# Editing a minibinder against a Ferrovibrio winged helix-turn-helix transcriptional regulator

The target was a winged helix-turn-helix transcriptional regulator from Ferrovibrio, possibly a single domain of it.

Target sequence: MSGDKTTHNGTGDTLGVFNLQDAPGHLLRRCQQLAVDLYTAEVGSNGLTPRQFALLLAIYQKSGISQVDLVRQTGIDRSTVAEMVARLIKRGLLIRQRTESDRRTNALAVTPEGERQLRAAQPGVARAQDRILDPLPAGKREEFITLLRQLVDTLEARP

Starting binder: GISEEDRRKIQKILRKMEEVYQLYLQAKAKYEEMVAAGEEGATEDEIEEQWLIVLMRLWMYEELKAELEKLIREIEARQ

Co-folded model of the target and the binder:
């Protein structure tokens, strides 16, 4: 939406006409914070964080996944993934093991305790996801998810 | 010869390996400082966690190295 026009010939006050409230980056930042707030309300502050849940779930769904593949699947940067994996191993939620097929790589697996914490959190995670979309008309929710996924897939595929 | 696409893939993995190796060295140096500082530096739990971070970064480096070796074998198989 562009309702403003410059009143000066050949110039514009780009700062004065910048619409922060409609800026996609600003909106995404605010939505991310609100989503975290909803997650905390439904799952609690003493359990898995949103990123810990995502990381554990990715490993649970693909036992033996490497840290490099975790970066690709979760979008969590390489520095942070290694730190999160280390902390989850220390907490007893993850275990590392060498695979028989490739002794030079590490395989990550969720422990029975990690699975219990995933299962305990999952209903709250599901409710939080529903609450993020509740303000949207029901007919627009799938389209919104599709557009978000298109942004993620397209921007991450850039050279 | 090696195609431009193959060259770009090799370069990308090498950049990631260099990045992770530097992160590993930083984590290792931090670990060594924590151990050397004694009781005023860090708790045993903090030292153990730092050591796990060192190990996970080394493992990520080895995972990238394995990807590079696989890519090179695939390129050689096409020659």
């Amino acid at each position: 939406m562009s309702g403003d026009k410059t009143t000066h010939n050949g110039t514009g006050d780009t700062l004065g006409v910048f619409n922060l409230q409609d800026a996609p980056g600003h909106l995404l930042r605010r939505c991310q914070q609100l989503a975290v707030d909803l997650y905390t309300a439904e799952v609690g502050s003493n359990g898995l964080t949103p990123r810990q849940f995502a990381l554990l779930l990715a490993i649970y769904q693909k036992s033996g996944i490497s840290q490099v593949d975790l970066v690709r699947q979760t979008g969590i940067d390489r520095s942070t993934v290694a730190e999160m994996v280390a902390r989850l191993i220390k907490r007893g939620l993850l275990i590392r093991q060498r695979t028989e097929s490739d002794r030079r790589t590490n395989a990550l697996a969720v422990t029975p305790e990690g699975e219990r914490q995933l299962r305990a959190a999952q209903p709250g995670v599901a409710r939080a996801q529903d609450r993020i979309l509740d303000p949207l008309p029901a007919g627009k929710r799938e389209e919104f998810i599709t557009l978000l996924r298109q942004l993620v897939d397209t921007l991450e595929a850039r050279p | 010869g090696i195609s431009e696409e193959d060259r770009r893939k090799i370069q990308k993995i090498l950049r990631k390996m260099e990045e992770v190796y530097q992160l590993y060295l930083q984590a290792k140096a931090k670990y060594e400082e924590m151990v050397a500082a004694g009781e005023e530096g860090a708790t045993e739990d903090e030292i153990e966690e730092q050591w796990l971070i060192v190990l996970m970064r080394l493992w990520m480096y080895e995972e990238l190295k394995a990807e590079l070796e696989k890519l090179i074998r695939e390129i050689e198989a096409r020659q």

All structures and binding effects described here came from computation rather than measurement.

## Round 1: E49D/L55Y

E49D/L55Y had a strongly negative predicted effect. Binder E49 had formed a salt bridge with target R87, while L55 only grazed target R96. The shorter aspartate may have fallen out of reach, or tyrosine may have crowded the interface, but no reliable pose emerged to show either.

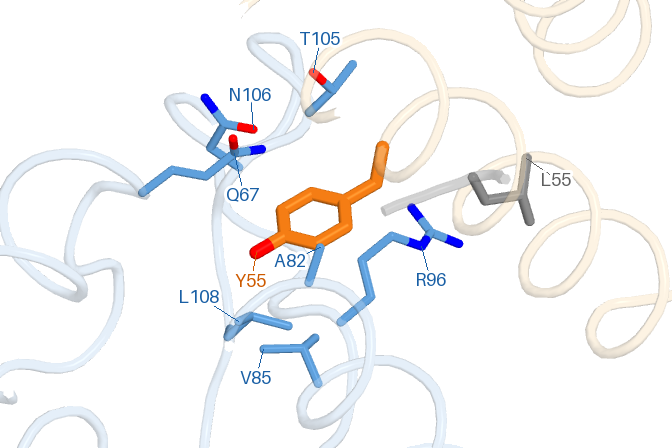
L55Y near target R96 and N106, with the old side chain gray, the new one orange and target residues blue. These views use one predicted model apiece and draw its polar contacts as dashes; the text goes by what most predictions agree on, which may be fewer bonds.

## Round 2: E19A/D45I/E63Q

For E19A/D45I/E63Q, the predicted effect was large and negative, and the binder could not be confidently placed. The edits removed acids paired with target R78 and K90 and altered a residue hydrogen-bonded to the backbone of target Q67 and V68. Lost charge complementarity was a plausible cause.

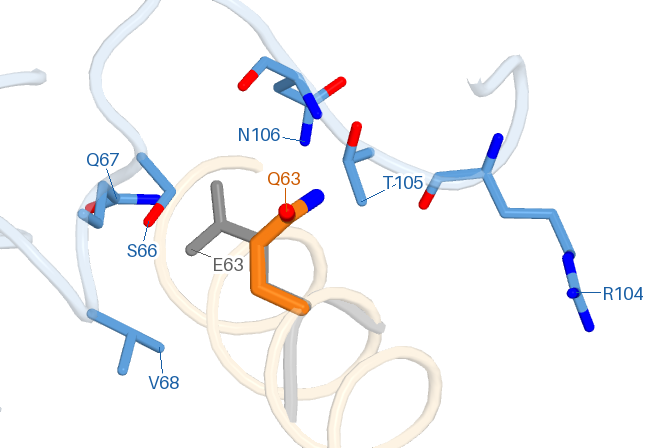
E63Q, superimposed on the template's pose, beside target S66, Q67 and V68.

## Round 3: I53Q/L55I/A66G

I53Q/L55I/A66G was predicted to have a strongly negative effect and gave no dependable pose. Only I53 had made substantial contact, against target E83 and A86. Glutamine may have suited that packing poorly, and glycine may have loosened the binder's second helix.

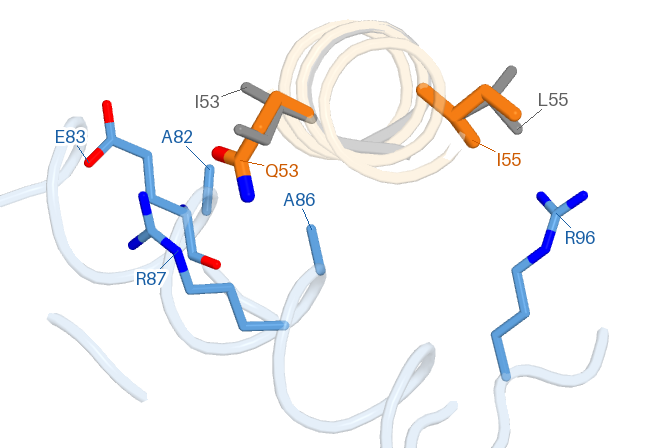
I53Q and L55I, overlaid on the template's pose, near target E83, A86 and R96.

## Round 4: K16E/M56E

K16E/M56E had a positive predicted effect and became the template. On the binder's first helix, K16 had sat near the like charges of target R72 and R78; E16 instead formed a salt bridge with R78. On the second, E56 kept methionine's packing against target A82, V85 and A86, adding a hydrogen bond to Q67 and a salt bridge with R96. Either charge pairing could have explained the gain.

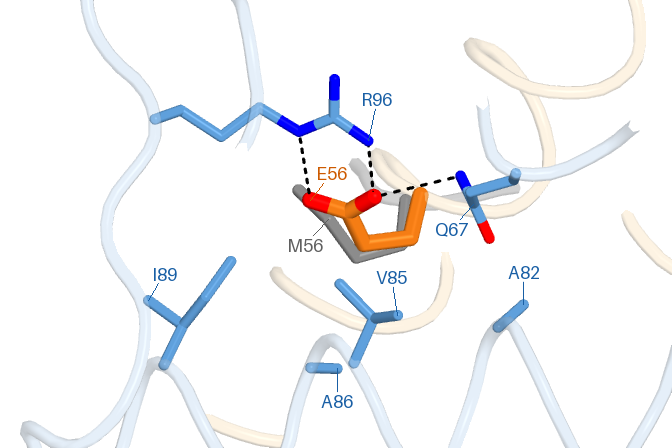
M56E among target Q67, A82, V85, A86 and R96.

## Round 5: E56P/E63Q

The predicted effect of E56P/E63Q was strongly negative, with no trustworthy pose. Proline removed the charge facing target R96 and probably distorted the binder's helix, although the edit beside target Q67 and V68 may also have contributed.

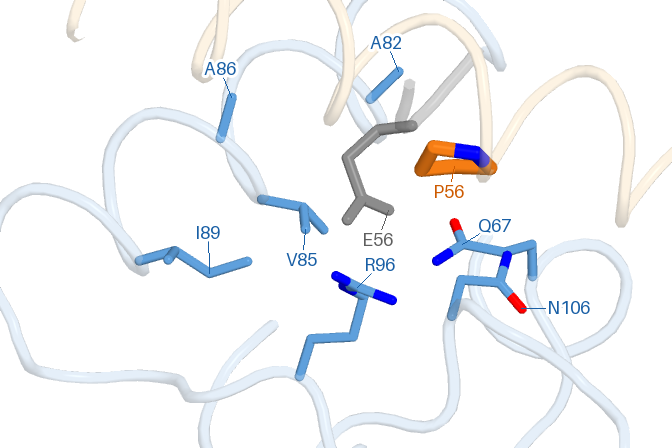
E56P near target Q67, V85 and R96.

## Round 6: E16D/E62H/E67L

E16D/E62H/E67L produced a negative predicted effect. Binder D16 still paired with target R78, and position 62 made no lasting contact before or after. The clearest loss, and a possible cause, was the salt bridge from binder E67 to target R72, which leucine could not replace.

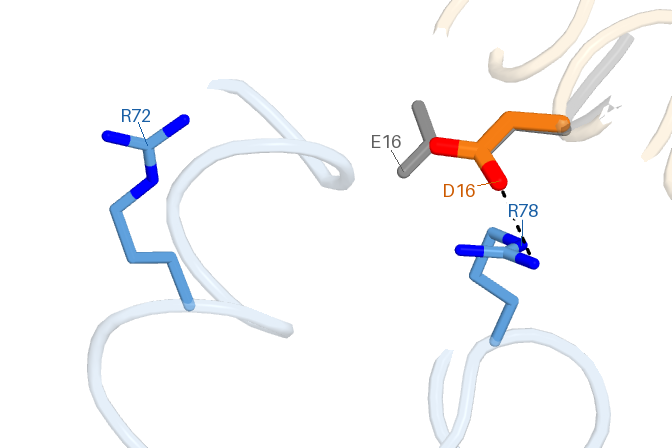
E16D beside target R72 and R78.

## Round 7: E19W/E67L

With E19W/E67L, the predicted effect was strongly negative. The two glutamates had paired with target R78 and R72, respectively, and neither replacement found a steady contact. These arginines appeared to favor opposite charges over hydrophobic bulk.

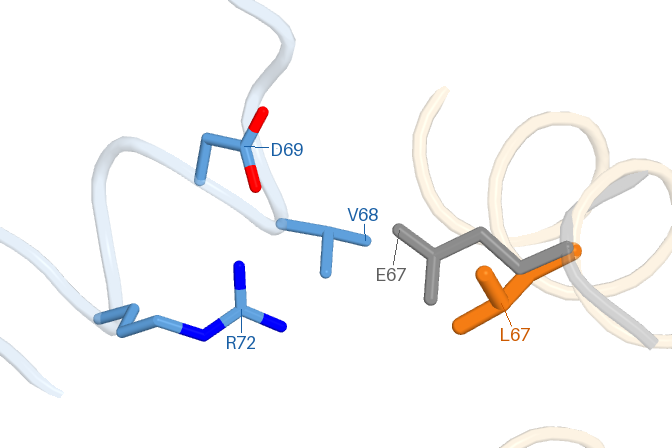
E67L near target V68, D69 and R72.

## Round 8: R57W/M60S

R57W/M60S was negative in its predicted effect. Binder W57 lay against target R78, S79 and A82 but gave up arginine's hydrogen bonds to S79 and salt bridge with E83. The small S60 scarcely reached target Q67 and R78, where methionine had packed. Binder E19 also lost its bridge to R78.

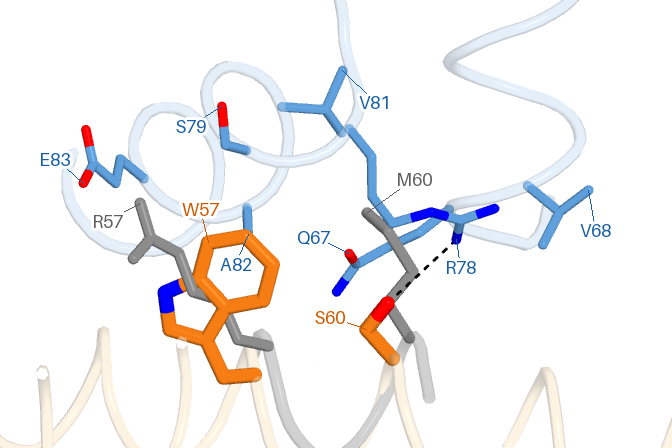
R57W and M60S facing target Q67, R78, S79 and E83.

## Round 9: E16H/L52A/M60I

A large negative effect was predicted for E16H/L52A/M60I, whose placement was uncertain. Histidine removed an acidic partner of target R78, and alanine shortened a side chain resting on target A86 and K90. Branched isoleucine may also have fitted poorly where flexible methionine had lain.

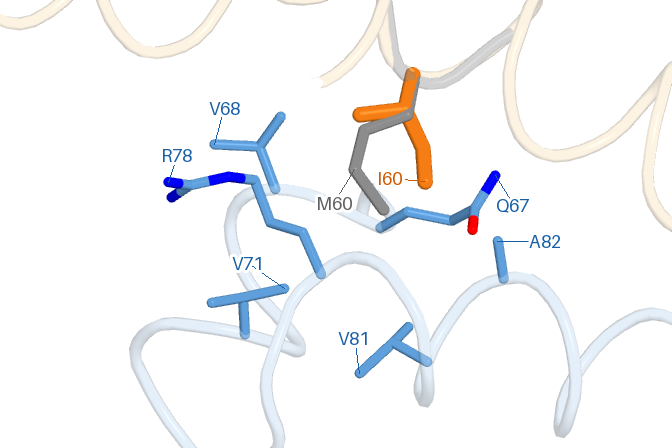
M60I, superimposed on the template's pose, near target Q67, R78 and V81.

## Round 10: E56V/E63K

E56V/E63K had a strongly negative predicted effect and no reliable pose. Valine could not pair with target R96 and is a weaker helix former. Lysine, unlike glutamate, could not accept side-chain hydrogen bonds from the backbone of target Q67 and V68.

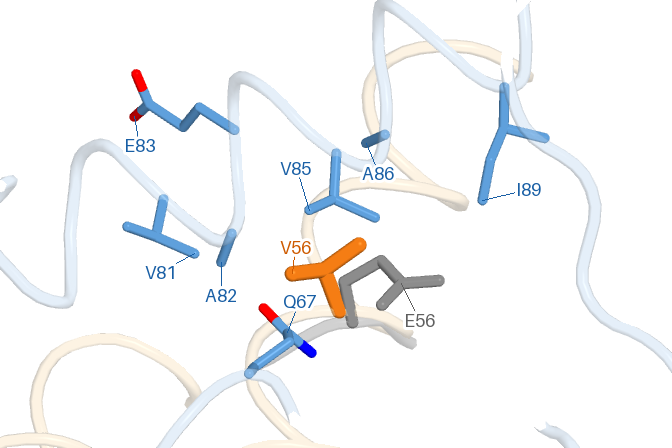
E56V, overlaid on the template's pose, among target Q67, A82, V85 and A86.

## Round 11: E56N/A66Q

The predicted effect of E56N/A66Q was large and negative. Binder N56 exchanged the salt bridge with target R96 for a hydrogen bond and no longer packed against V85 and A86, while position 66 stayed out of steady contact. A short, polar side chain probably covered this nonpolar patch poorly.

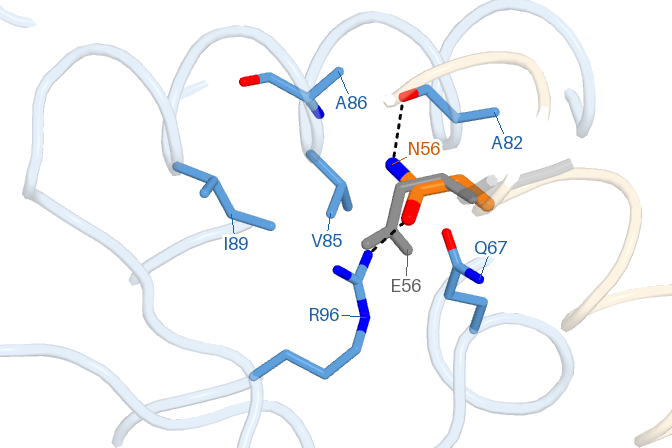
E56N beside target A82, V85, A86 and R96.

## Round 12: E62W/A66W/E67W

E62W/A66W/E67W gave a strongly negative predicted effect, leaving the pose unresolved. Of these binder residues, only E67 had steadily engaged the target, pairing with R72. The loss of that bridge could not be separated from the added bulk.

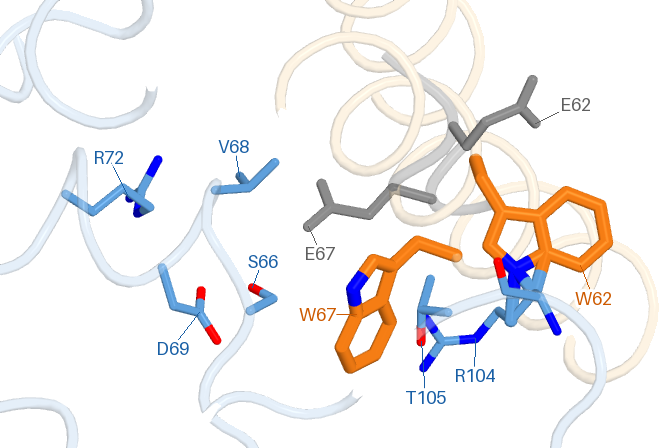
E67W and E62W near target V68, R72 and R104.

## Round 13: E48Q/L52Y/R73K

For E48Q/L52Y/R73K, the predicted effect was negative. Binder Y52 retained leucine's contacts with target A86 and K90, and position 73 remained outside the interface. Neutral Q48 lost the salt bridge with target K90, the most visible candidate for the decline.

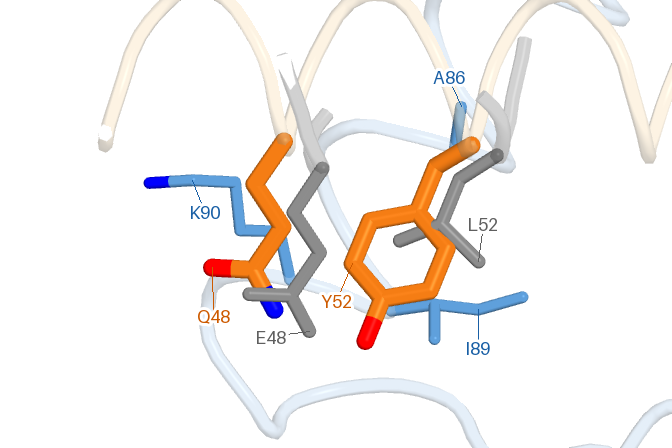
L52Y and E48Q beside target A86, I89 and K90.

## Round 14: E56L/W59E/E63Q

E56L/W59E/E63Q had a strongly positive predicted effect and became the template. Binder L56 packed against target Q67, A82, V85 and A86. Where W59 had rested on target R96 and N106, E59 took over the R96 salt bridge and hydrogen-bonded to N106. Binder Q63 kept the bonds to the backbone of target Q67 and V68.

The edits seemed to divide the work, with leucine covering the nonpolar patch and the acid moving one helical turn along. None was tested alone on the preceding template in this round, so the gain belonged to the combination.

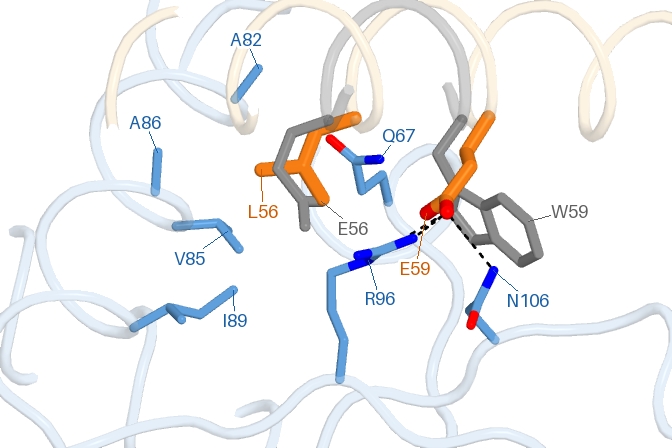
E56L and W59E facing target A82, V85, R96 and N106.

## Round 15: E48W/L56W/E67Q

A strongly negative effect was predicted for E48W/L56W/E67Q. Binder W56 reached target L70, V81 and L108, W48 lay against target I89 and K90, and the new glutamine touched target V68. This packing apparently failed to offset the salt bridges lost from binder D45, E48, R57 and E67.

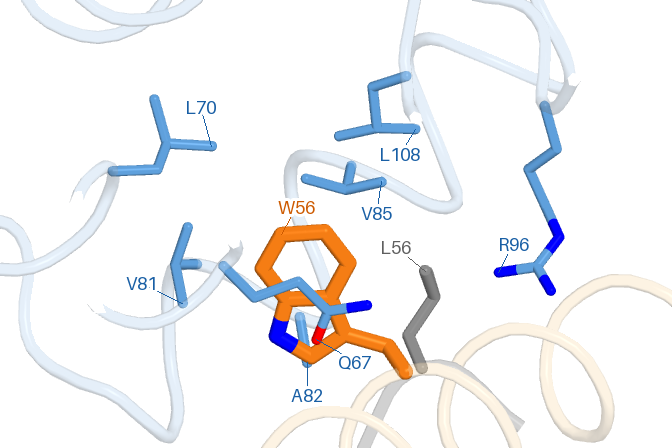
L56W among target L70, V81, V85 and L108.

## Round 16: E19Q/I53L/E59L

E19Q/I53L/E59L had a large negative predicted effect, with no dependable pose. It removed acids paired with target R78 and R96 and reshaped the side chain against target A82, E83 and A86. The lost charges offered a likely explanation.

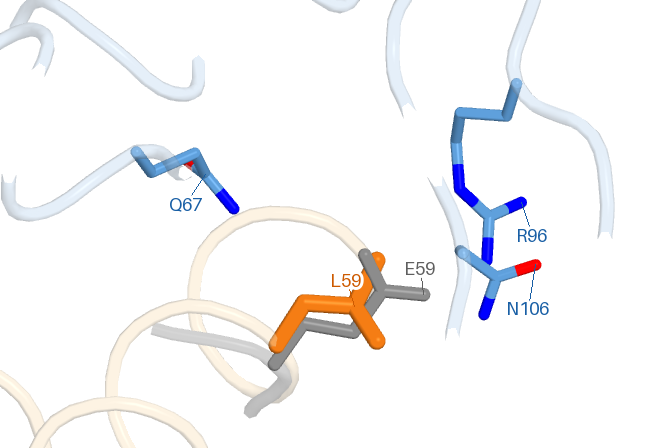
E59L, superimposed on the template's pose, near target Q67, R96 and N106.

## Round 17: R15W/E49Y/E59Y

The predicted effect of R15W/E49Y/E59Y was strongly negative. The tyrosines still touched target R87 and N106, and Y49 hydrogen-bonded to the backbone of target E83, but the salt bridges with R87 and R96 disappeared. Binder W15 lost only a glancing contact with target P159, so the missing acids probably mattered more.

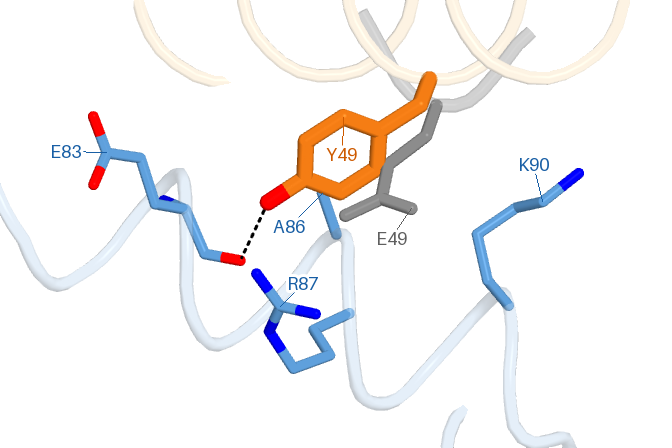
E49Y beside target E83, A86, R87 and K90.

## Round 18: E19W/L56W/E67W

E19W/L56W/E67W was predicted to have a strongly negative effect and could not be placed with confidence. It removed acidic partners of target R78 and R72 while putting a much larger side chain at the center of the interface.

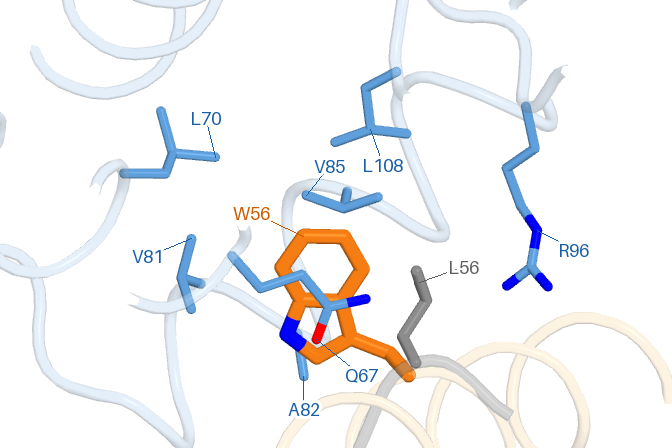
L56W near target Q67, V81, V85 and L108.

## Round 19: L56E/E59W

For L56E/E59W, the predicted effect was large and negative, with no reliable pose. The edits withdrew leucine from target A82, V85 and A86 and removed the E59 bridge to target R96. The variant differed from the round 4 design only by Q63, suggesting that this glutamine was no improvement by itself and depended on its neighbors.

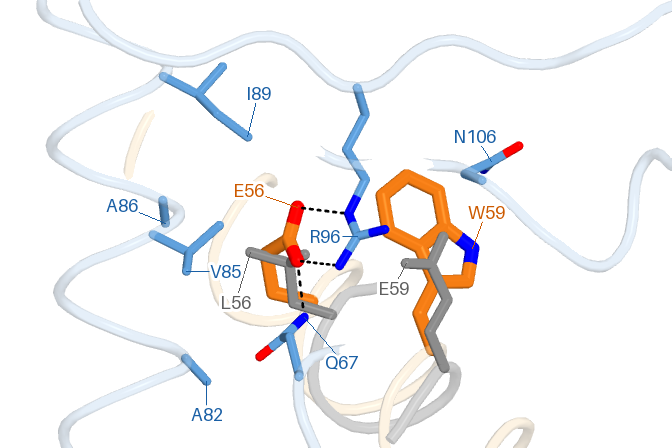
L56E and E59W facing target V85, A86, R96 and N106.

## The combined edits: K16E/M56L/W59E/E63Q

The best design came from round 14 and retained K16E from round 4. Relative to the start, its predicted effect was strongly positive, and its interface was modelled with confidence.

Final binder: GISEEDRRKIQKILREMEEVYQLYLQAKAKYEEMVAAGEEGATEDEIEEQWLIVLLRLEMYEQLKAELEKLIREIEARQ

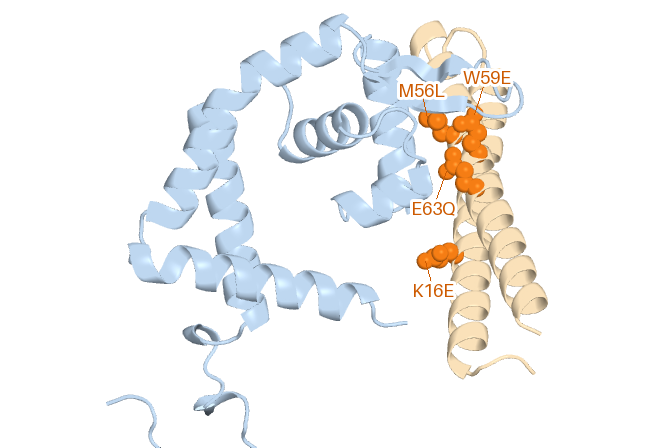
The whole final complex, with the target pale blue, the binder pale orange and side chains that differ from the start as orange spheres.

## What this target wants from a binder

The predictions favored a compact hydrophobic center ringed by acids. Binder L52, I53, L56 and M60 covered the target helix running from R78 to I89, with binder L23 and L64 adding contacts nearby. Around them, acids at binder 16 and 19 met target R78, those at 45 and 48 met K90, and those at 49, 59 and 67 met R87, R96 and R72, respectively. Binder R57 supplied the opposite charge for target E83. Position 63 suited a hydrogen-bond acceptor for the backbone of target Q67 and V68, with glutamine favored only alongside L56 and E59.

The predictions disfavored trading these salt bridges for aromatic or aliphatic bulk, shrinking the central side chains, or placing proline or glycine in the second helix. Variants with valine, asparagine or tryptophan at binder 56 also fared poorly. Because the edits came in groups, these preferences are inferences, and the arrangement most clearly favored was leucine at 56 together with glutamate at 59.